Substitutions in an antibody Fv against an archaeal Toprim domain

The residue to get your bearings from is a phenylalanine in one of the target's loops, where aromatic rings from both antibody chains met in the starting model. The target is a Toprim domain-containing protein from unclassified Theionarchaea, possibly just one domain of it. Nothing here was measured: every structure and every effect on binding is a prediction.

Target sequence: MKENVLTLIESLKKEESAIILVEGQRDVVALRKLGINHDIKKISGKRVFDDLSFLKGKNVIILTDFDRNGRALFKRIRNELEVMGFSPNVYYWQQLKNATKGQIKGIEELSQFSE

Starting Fv: VH: QVQLVQSGAEVKKPGASVKVSCKASGYIFGPYYISWVRQAPGQGLEWMGVISADGTARYAQKLQGRVTMTTDTSTSTAYMELRSLRSDDTAVYYCARNNQYGIDVWGQGTTVTVSS VL: DIQMTQSPSSLSASVGDRVTITCRASEDVKFFFSWYQQKPGKAPKLLIYAADKLETGVPSRFSGSGSGTDFTLTISSLQPEDFATYYCQQAFGYRTFGQGTKLEIK

Predicted structure:
């Protein structure tokens, strides 16, 4: 588990022009502890897609939690972007969810693999 | 080097089916969508559809019901099958890696000729 | 479906000229818009994505502008290798291509 998670995190660091969509501030803190320096936007409120300018020119990566609410939000965000013709990067969410196998419920818990 | 290598040319009769393969190399297959685009002789480009790595596909309305797109992640290969072929399906068929804004890497194209 | 109308359908220009090709969408496509170059017998090549972003490895004489419904591709100083057909594409909702603009070098 730890080896696979760290491998995915190193790959994520190498993404160019990335912006990461997360649920909350604790997720931001966790990703920063892991050495992720990309732009991060919190998905708060129903108005996230009222202004799409933040997507322009970015490699958009969706990282919501892996619990029931996080999976529902992932599906909604992905679907809204895909309907608009956008192809968001869903790889890291899917791979991190698989690598943690339900033992981790959210992105903020990934900070345990720092150091 | 990022590459998409497609299967060879095909000659088909009306009513048959064709399945074109697209093998990806030089990058991690899973993060990217694959688009299929065709071009009839002397004509412009026509988008056919897109498939994500998890097998979820979206098709152009004109082709809904006749086209199926699949992936095999173990071989990094995408497939497009077009059924009930007609002569106006004669075209070069491209697979292409779809990033978040457009199609950044194109396969070499597969010529499909439908003649009676 | 969103229709993409390119103008002109063809043009001839001399090396060194500034060339402008336009594309109009029938509906607001925001910045989900790209330009492609295709030379005879070859696959298309991405030039501009997100309306105005230059793809890696594309010469800086190419630029894109516009948003919403009206988009422009500009070649600031035409080179002999720029002979090709140019396509616009919207990627908002269903993807559609314009009919193409054939650029011939005098």
């Amino acid at each position: 588990m730890k080896e696979n998670v760290l491998t995915l995190i190193e790959s994520l660091k190498k993404e160019e022009s990335a912006i990461i969509l997360v649920e909350g501030q604790r997720d931001v803190v966790a990703l920063r502890k892991l050495g992720i320096n990309h732009d991060i936007k919190k998905i708060s409120g129903k108005r996230v897609f009222d202004d799409l300018s933040f997507l322009k020119g970015k490699n958009v990566i969706i990282l919501t939690d892996f619990d029931r609410n996080g999976r529902a939000l992932f599906k909604r965000i992905r679907n809204e972007l895909e309907v608009m013709g956008f192809s968001p990067n869903v790889y890291y969410w899917q791979q991190l969810k698989n690598a943690t196998k339900g033992q981790i419920k959210g992105i903020e818990e990934l900070s345990q693999f720092s150091e | 080097q990022v590459q998409l290598v497609q299967s060879g040319a095909e000659v088909k009769k009306p009513g048959a089916s064709v399945k074109v393969s697209c093998k990806a190399s030089g990058y991690i297959f899973g993060p990217y969508y694959i688009s299929w685009v065709r071009q009839a002789p002397g004509q412009g480009l026509e988008w056919m559809g897109v498939i994500s790595a998890d097998g979820t596909a979206r098709y152009a309305q004109k082709l809904q019901g006749r086209v199926t797109m699949t992936t095999d992640t173990s071989t990094s290969t995408a497939y497009m099958e077009l059924r009930s072929l007609r002569s106006d399906d004669t075209a070069v068929y491209y697979c292409a890696r779809n990033n978040q804004y457009g199609i950044d890497v194109w396969g070499q194209g597969t010529t499909v000729t439908v003649s009676s | 479906d969103i229709q993409m109308t390119q103008s002109p359908s063809s043009l001839s220009a001399s090396v060194g000229d500034r060339v402008t090709i336009t594309c109009r969408a029938s509906e607001d496509v925001k910045f989900f818009f790209s330009w492609y170059q295709q030379k005879p017998g070859k696959a298309p090549k991405l030039l501009i994505y997100a309306a105005d972003k230059l793809e890696t490895g594309v010469p800086s004489r190419f630029s894109g502008s516009g948003s919403g419904t009206d988009f422009t591709l500009t070649i600031s100083s035409l080179q002999p290798e720029d002979f090709a057909t140019y396509y616009c594409q919207q990627a908002f909702g269903y993807r559609t291509f314009g009919q193409g603009t054939k650029l011939e070098i005098k």

Numbering runs sequentially along each chain rather than following an antibody scheme. That phenylalanine is target F86, and the starting Fv was the lead to begin with.

The first design was light-chain F31→T, in CDR-L1, where the ring lay against target L52 and K56. If I had to sum up its predicted effect in a word, it'd be worse, and by a lot. The model gave no reliable placement for the complex, so there were no new contacts to read and the cause stayed uncertain. The starting Fv remained the lead.

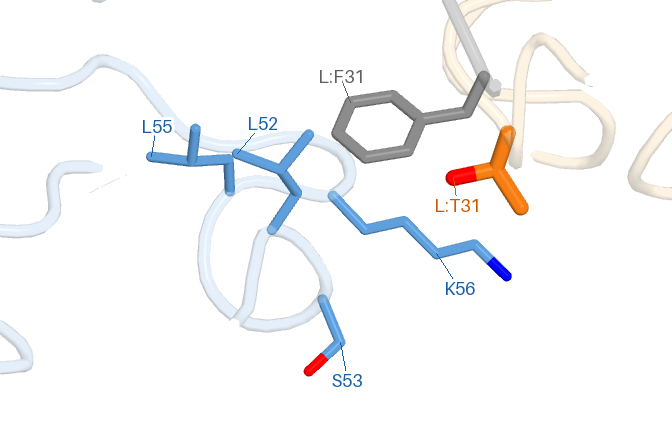
Light-chain F31→T near target L52, S53, L55 and K56, with the old side chain gray, the new one orange and target residues blue. Throughout, dashed lines are the polar contacts of just the one model drawn; the text counts only contacts that most of the models share.

Heavy-chain I28→T changed a CDR-H1 residue that rested on target Y91. In this binder, it did not appreciably alter predicted binding. Threonine still packed against Y91, so a smaller, more polar branched side chain apparently served as well as isoleucine. It wasn't carried forward.

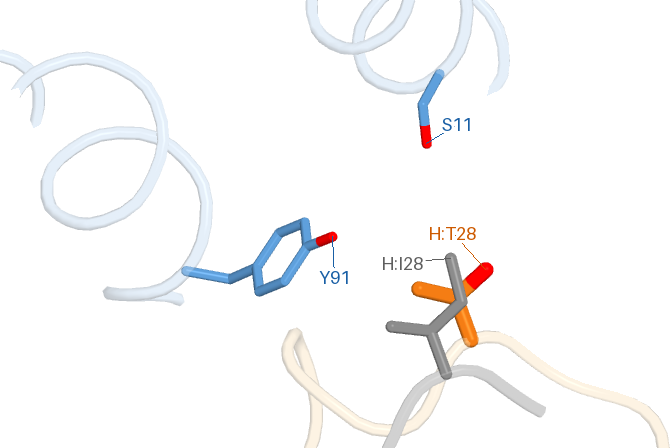
Heavy-chain I28→T with target S11 and Y91.

Heavy-chain P31→F replaced a proline in the same loop that also leaned on target Y91. With it in place, predicted binding rose. The phenylalanine kept Y91 and reached target Y92 as well, and I'd infer that a longer side chain covered more of this tyrosine pair than proline's compact ring could. This became the current lead.

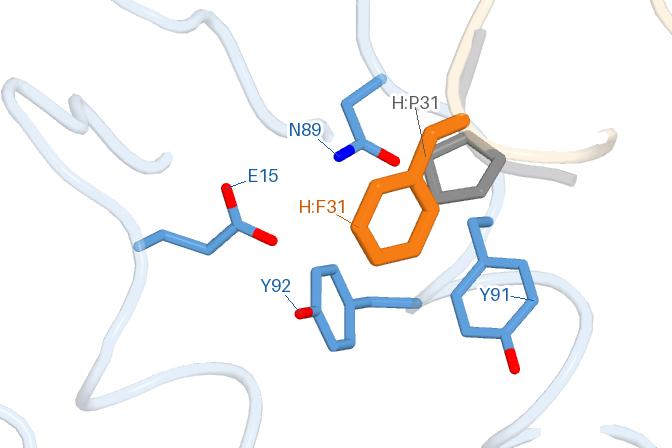
Heavy-chain P31→F with target E15, N89, Y91 and Y92.

Next door, heavy-chain G30→T put a side chain on a glycine that only grazed target Y91. The modelled result, in a word, was worse, and the drop was large. Threonine likewise just grazed Y91, so the contacts didn't explain it. Perhaps the loop needed a backbone shape that a beta-branched residue adopts poorly. The current lead kept its glycine.

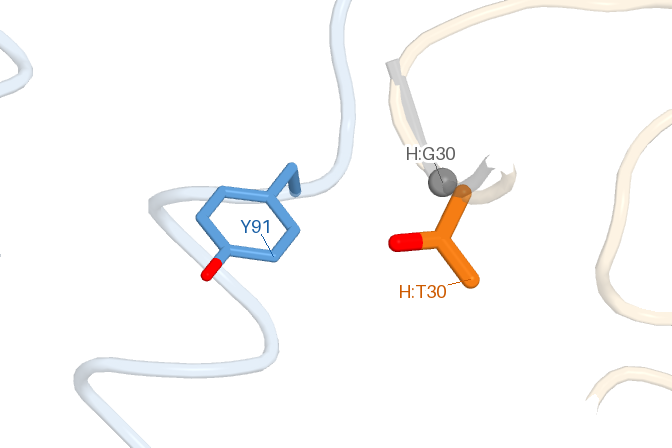
Heavy-chain G30→T beside target Y91.

Heavy-chain N98→Y, in CDR-H3, replaced an asparagine that hydrogen-bonded to target S87. In this binder, it sharply reduced predicted binding. The tyrosine only brushed target G85 and S87, and heavy-chain Q100 lost both its packing on target V60 and its hydrogen bond to that residue's backbone. The ring was probably too large for a spot suited to a short polar group, and disturbed the loop around it. It was dropped.

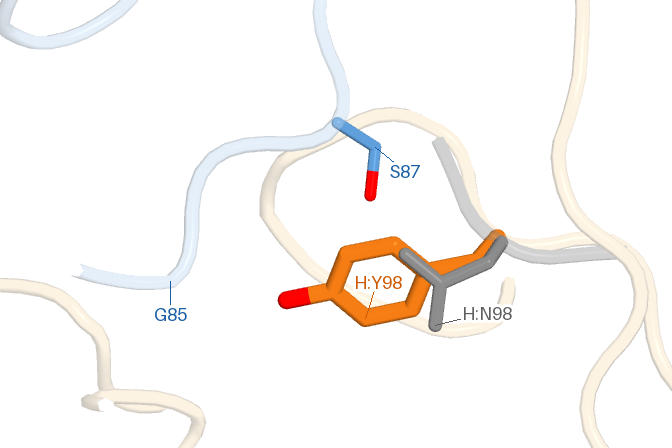
Heavy-chain N98→Y with target G85 and S87.

Light-chain F31→R went back to the CDR-L1 ring, which in the current lead touched target L52, K56 and F86. With arginine in place, predicted binding fell steeply. As with threonine, no trustworthy pose emerged. A positive charge beside target K56 could be unwelcome, but that would not account for the threonine result, so I wouldn't lean on it. Phenylalanine stayed.

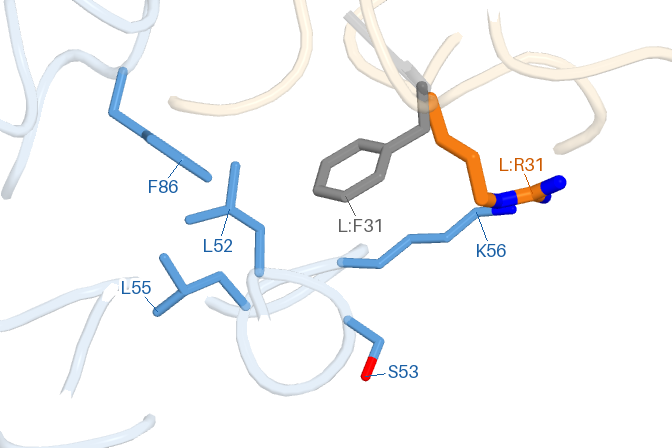
Light-chain F31→R laid onto the earlier design's pose, with target L52, S53, L55, K56 and F86.

Light-chain R95→K changed a CDR-L3 arginine that hydrogen-bonded to the backbone of target G85. My one-word summary of the prediction would be better. Yet the lysine made only glancing contact with target G85 and S87 in this model, so the contacts don't account for the gain. Lysine keeps the charge with a smaller head group, which may have fitted more easily against the loop. This design took over as the current lead.

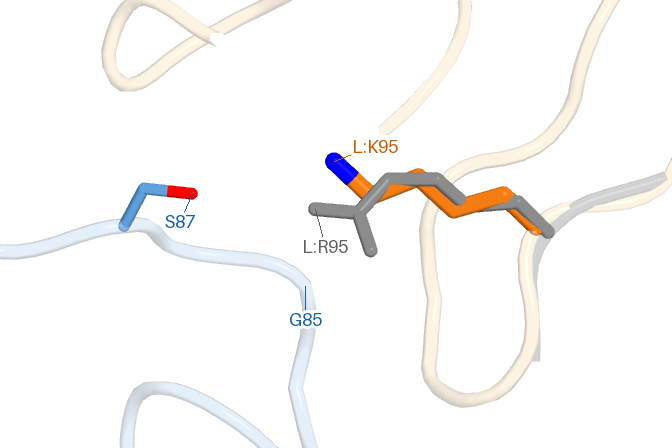
Light-chain R95→K with target G85 and S87.

Heavy-chain F31→K replaced the phenylalanine introduced earlier, which lay on target Y91 and Y92. In this binder, it boosted predicted binding. The lysine packed on both tyrosines and target N89, hydrogen-bonded to Y92 and formed a salt bridge with target E15. Elsewhere, light-chain G93 gained a backbone-to-backbone hydrogen bond with target M84, while heavy-chain Q100 stopped packing on target V60, S87 and P88.

The likely lesson is that this position rewarded reach and did not need a ring. Lysine's methylenes can lie along aromatic surfaces while its amine finds polar partners beyond them. This became the current lead, carrying heavy-chain K31 and light-chain K95, the latter hydrogen-bonded to the target G85 backbone in this model.

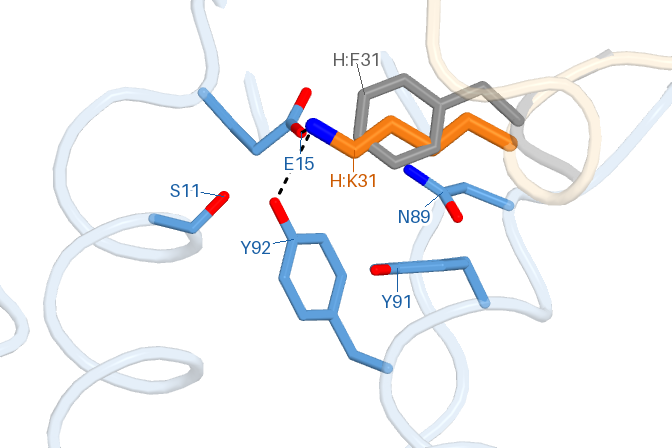
Heavy-chain F31→K with target S11, E15, N89, Y91 and Y92.

Light-chain G93→S altered the CDR-L3 glycine making that backbone bond to target M84. With serine in place, predicted binding fell. The serine held no consistent contact with the target, and light-chain K95 lost its bond to target G85, although light-chain F31 picked up target F86. Glycine probably let the two backbones approach in a way that even a small side chain upset. The current lead was unchanged.

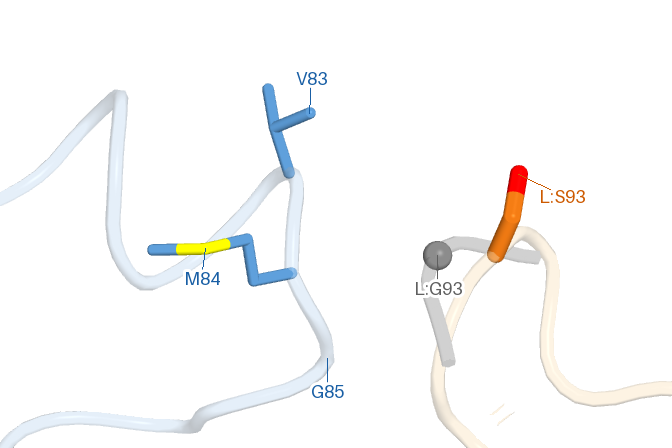
Light-chain G93→S with target V83, M84 and G85.

Heavy-chain T56→N changed a CDR-H2 residue at the fringe of target R78 and E82. If I had to give the predicted effect one word, it'd be neutral. The asparagine did hydrogen-bond to E82, but a bond at the rim often just replaces one to water, which may be why it bought nothing. It wasn't kept.

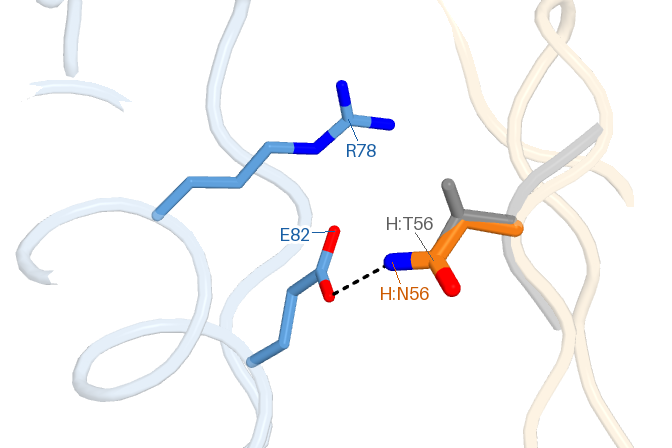
Heavy-chain T56→N with target R78 and E82.

Heavy-chain G30→A returned to the CDR-H1 glycine, now in light contact with target V90 and Y91. In this binder, it left predicted binding about the same. The methyl group packed on Y91 without a net benefit. Glycine was evidently not indispensable, which suggests that threonine's trouble was its size or branching. The current lead stood.

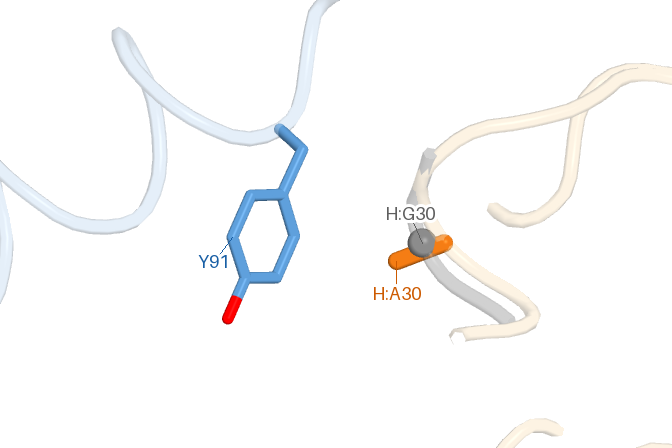
Heavy-chain G30→A beside target Y91.

Light-chain F32→L replaced a CDR-L1 ring that sat against target L52 and F86. With leucine in place, predicted binding stayed level. Leucine held on to F86 but not L52, and light-chain K30 also lost L52, while light-chain F31 gained contact with F86. A smaller hydrophobe seemed adequate, perhaps because its neighbour took up the slack. It was not adopted.

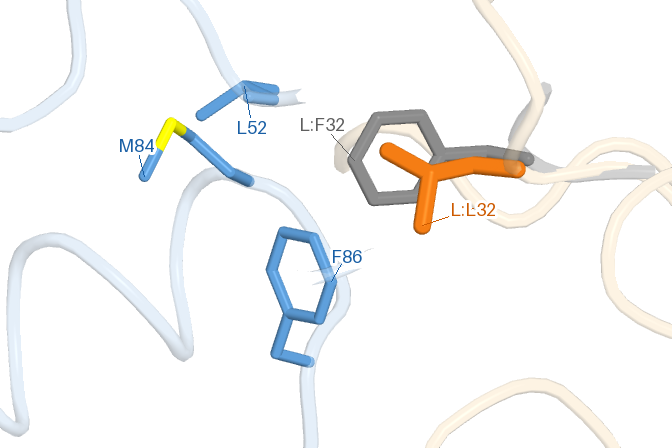
Light-chain F32→L with target L52, M84 and F86.

Heavy-chain G30→V was another substitution of the glycine skimming target V90 and Y91. In a word, the prediction was worse. Valine packed on Y91 and heavy-chain Q100 regained target V60, so the contacts alone didn't explain the decline. Valine is beta-branched like threonine, which fits the idea of a loop uncomfortable with more than a methyl here. Glycine was retained.

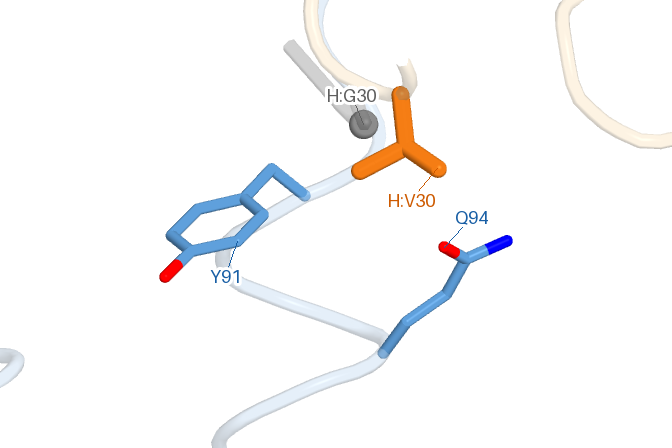
Heavy-chain G30→V with target Y91 and Q94.

Light-chain F32→Y added a hydroxyl to the ring touching target L52 and F86. In this binder, it reduced predicted binding. The tyrosine packed on target M84 and F86 and left L52. Light-chain K30 lost L52 too, and light-chain G93 lost its backbone bond to M84. Since leucine gave up the same L52 contacts at no apparent cost, I'd suspect the hydroxyl crowded the M84 region and disrupted that bond. The current lead stayed as it was.

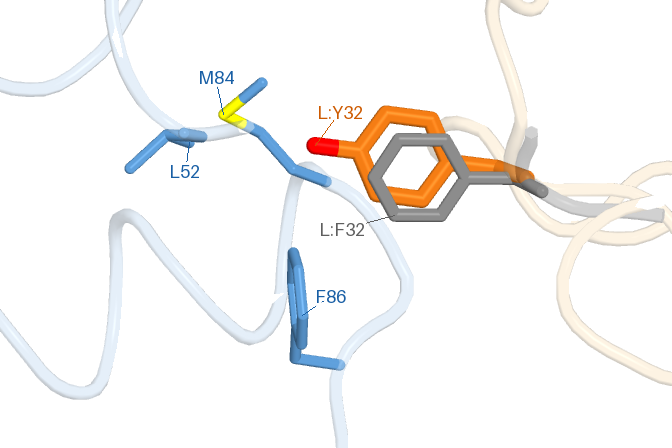
Light-chain F32→Y with target L52, M84 and F86.

Heavy-chain G30→W put the largest side chain on the glycine next to target V90 and Y91. With tryptophan in place, predicted binding fell. The indole packed on target Y91 and Q94, heavy-chain Q100 gained target V60 and light-chain F92 gained target M84, but heavy-chain D54 lost its hydrogen bond to Q94. Tryptophan isn't beta-branched, so bulk in general is the simplest reading of this position, though size alone doesn't explain why threonine dropped furthest. It was set aside.

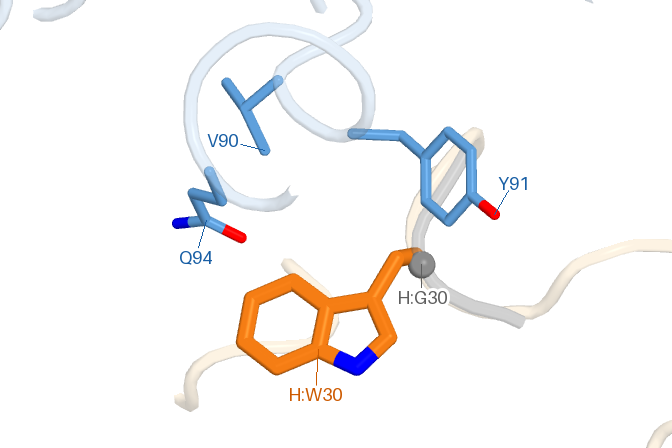
Heavy-chain G30→W with target V90, Y91 and Q94.

Light-chain F31→G removed the side chain lying on target L52 and K56. Summed up in a word, the predicted effect was neutral. Glycine scarcely reached K56, light-chain D52 lost its salt bridge to that residue, and heavy-chain Y101 lost its bond to the target L55 backbone. In exchange, light-chain F32 packed on L55 and heavy-chain Q100 on target V60 and S87, so the interface may have resettled enough to compensate.

That means lost ring packing can't by itself explain the threonine and arginine results. Those side chains may have been actively disruptive, or the earlier leads they were made in may have been less forgiving. Glycine wasn't carried forward.

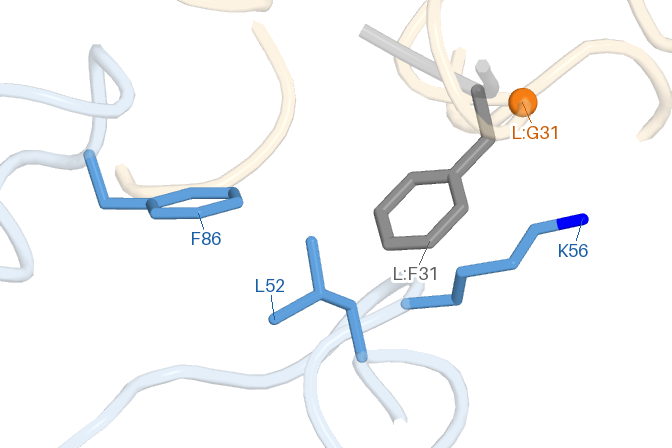
Light-chain F31→G with target L52, K56 and F86.

The best design overall combined heavy-chain P31→K, reached by way of phenylalanine, with light-chain R95→K. It was predicted to bind far better than the starting Fv, and its interface was modelled with confidence.

Final Fv: VH: QVQLVQSGAEVKKPGASVKVSCKASGYIFGKYYISWVRQAPGQGLEWMGVISADGTARYAQKLQGRVTMTTDTSTSTAYMELRSLRSDDTAVYYCARNNQYGIDVWGQGTTVTVSS VL: DIQMTQSPSSLSASVGDRVTITCRASEDVKFFFSWYQQKPGKAPKLLIYAADKLETGVPSRFSGSGSGTDFTLTISSLQPEDFATYYCQQAFGYKTFGQGTKLEIK

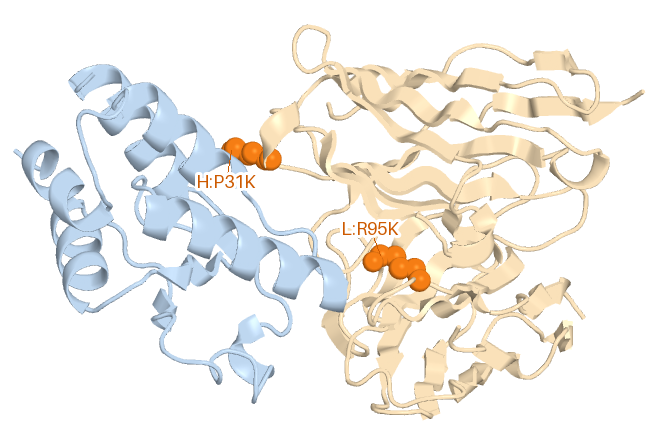
The whole final complex, with the target pale blue, the binder pale orange and side chains that differ from the start as orange spheres.

So what does this target want? At target Y91, Y92 and E15, the predictions favored a long side chain with a positive tip at heavy-chain 31, with glycine or alanine at heavy-chain 30 and either isoleucine or threonine at heavy-chain 28. Along target M84 to S87, they favored close polar contacts from light-chain G93, light-chain K95 and heavy-chain N98. Target F86 suited a plain hydrophobe, phenylalanine or leucine, at light-chain 32, while the patch at target L52 and K56 accepted phenylalanine or glycine at light-chain 31.

Other contacts in the final model were never varied, so their importance is untested. These included heavy-chain Y33 on target E82, heavy-chain D54 on target R78, heavy-chain Q100 on target N59, heavy-chain Y101 along target L55 to K58 and F86, and light-chain D52 on target K56. Going by the predictions, I'd avoid anything larger than alanine at heavy-chain 30, tyrosine at heavy-chain 98 or light-chain 32, serine at light-chain 93, and threonine or arginine at light-chain 31.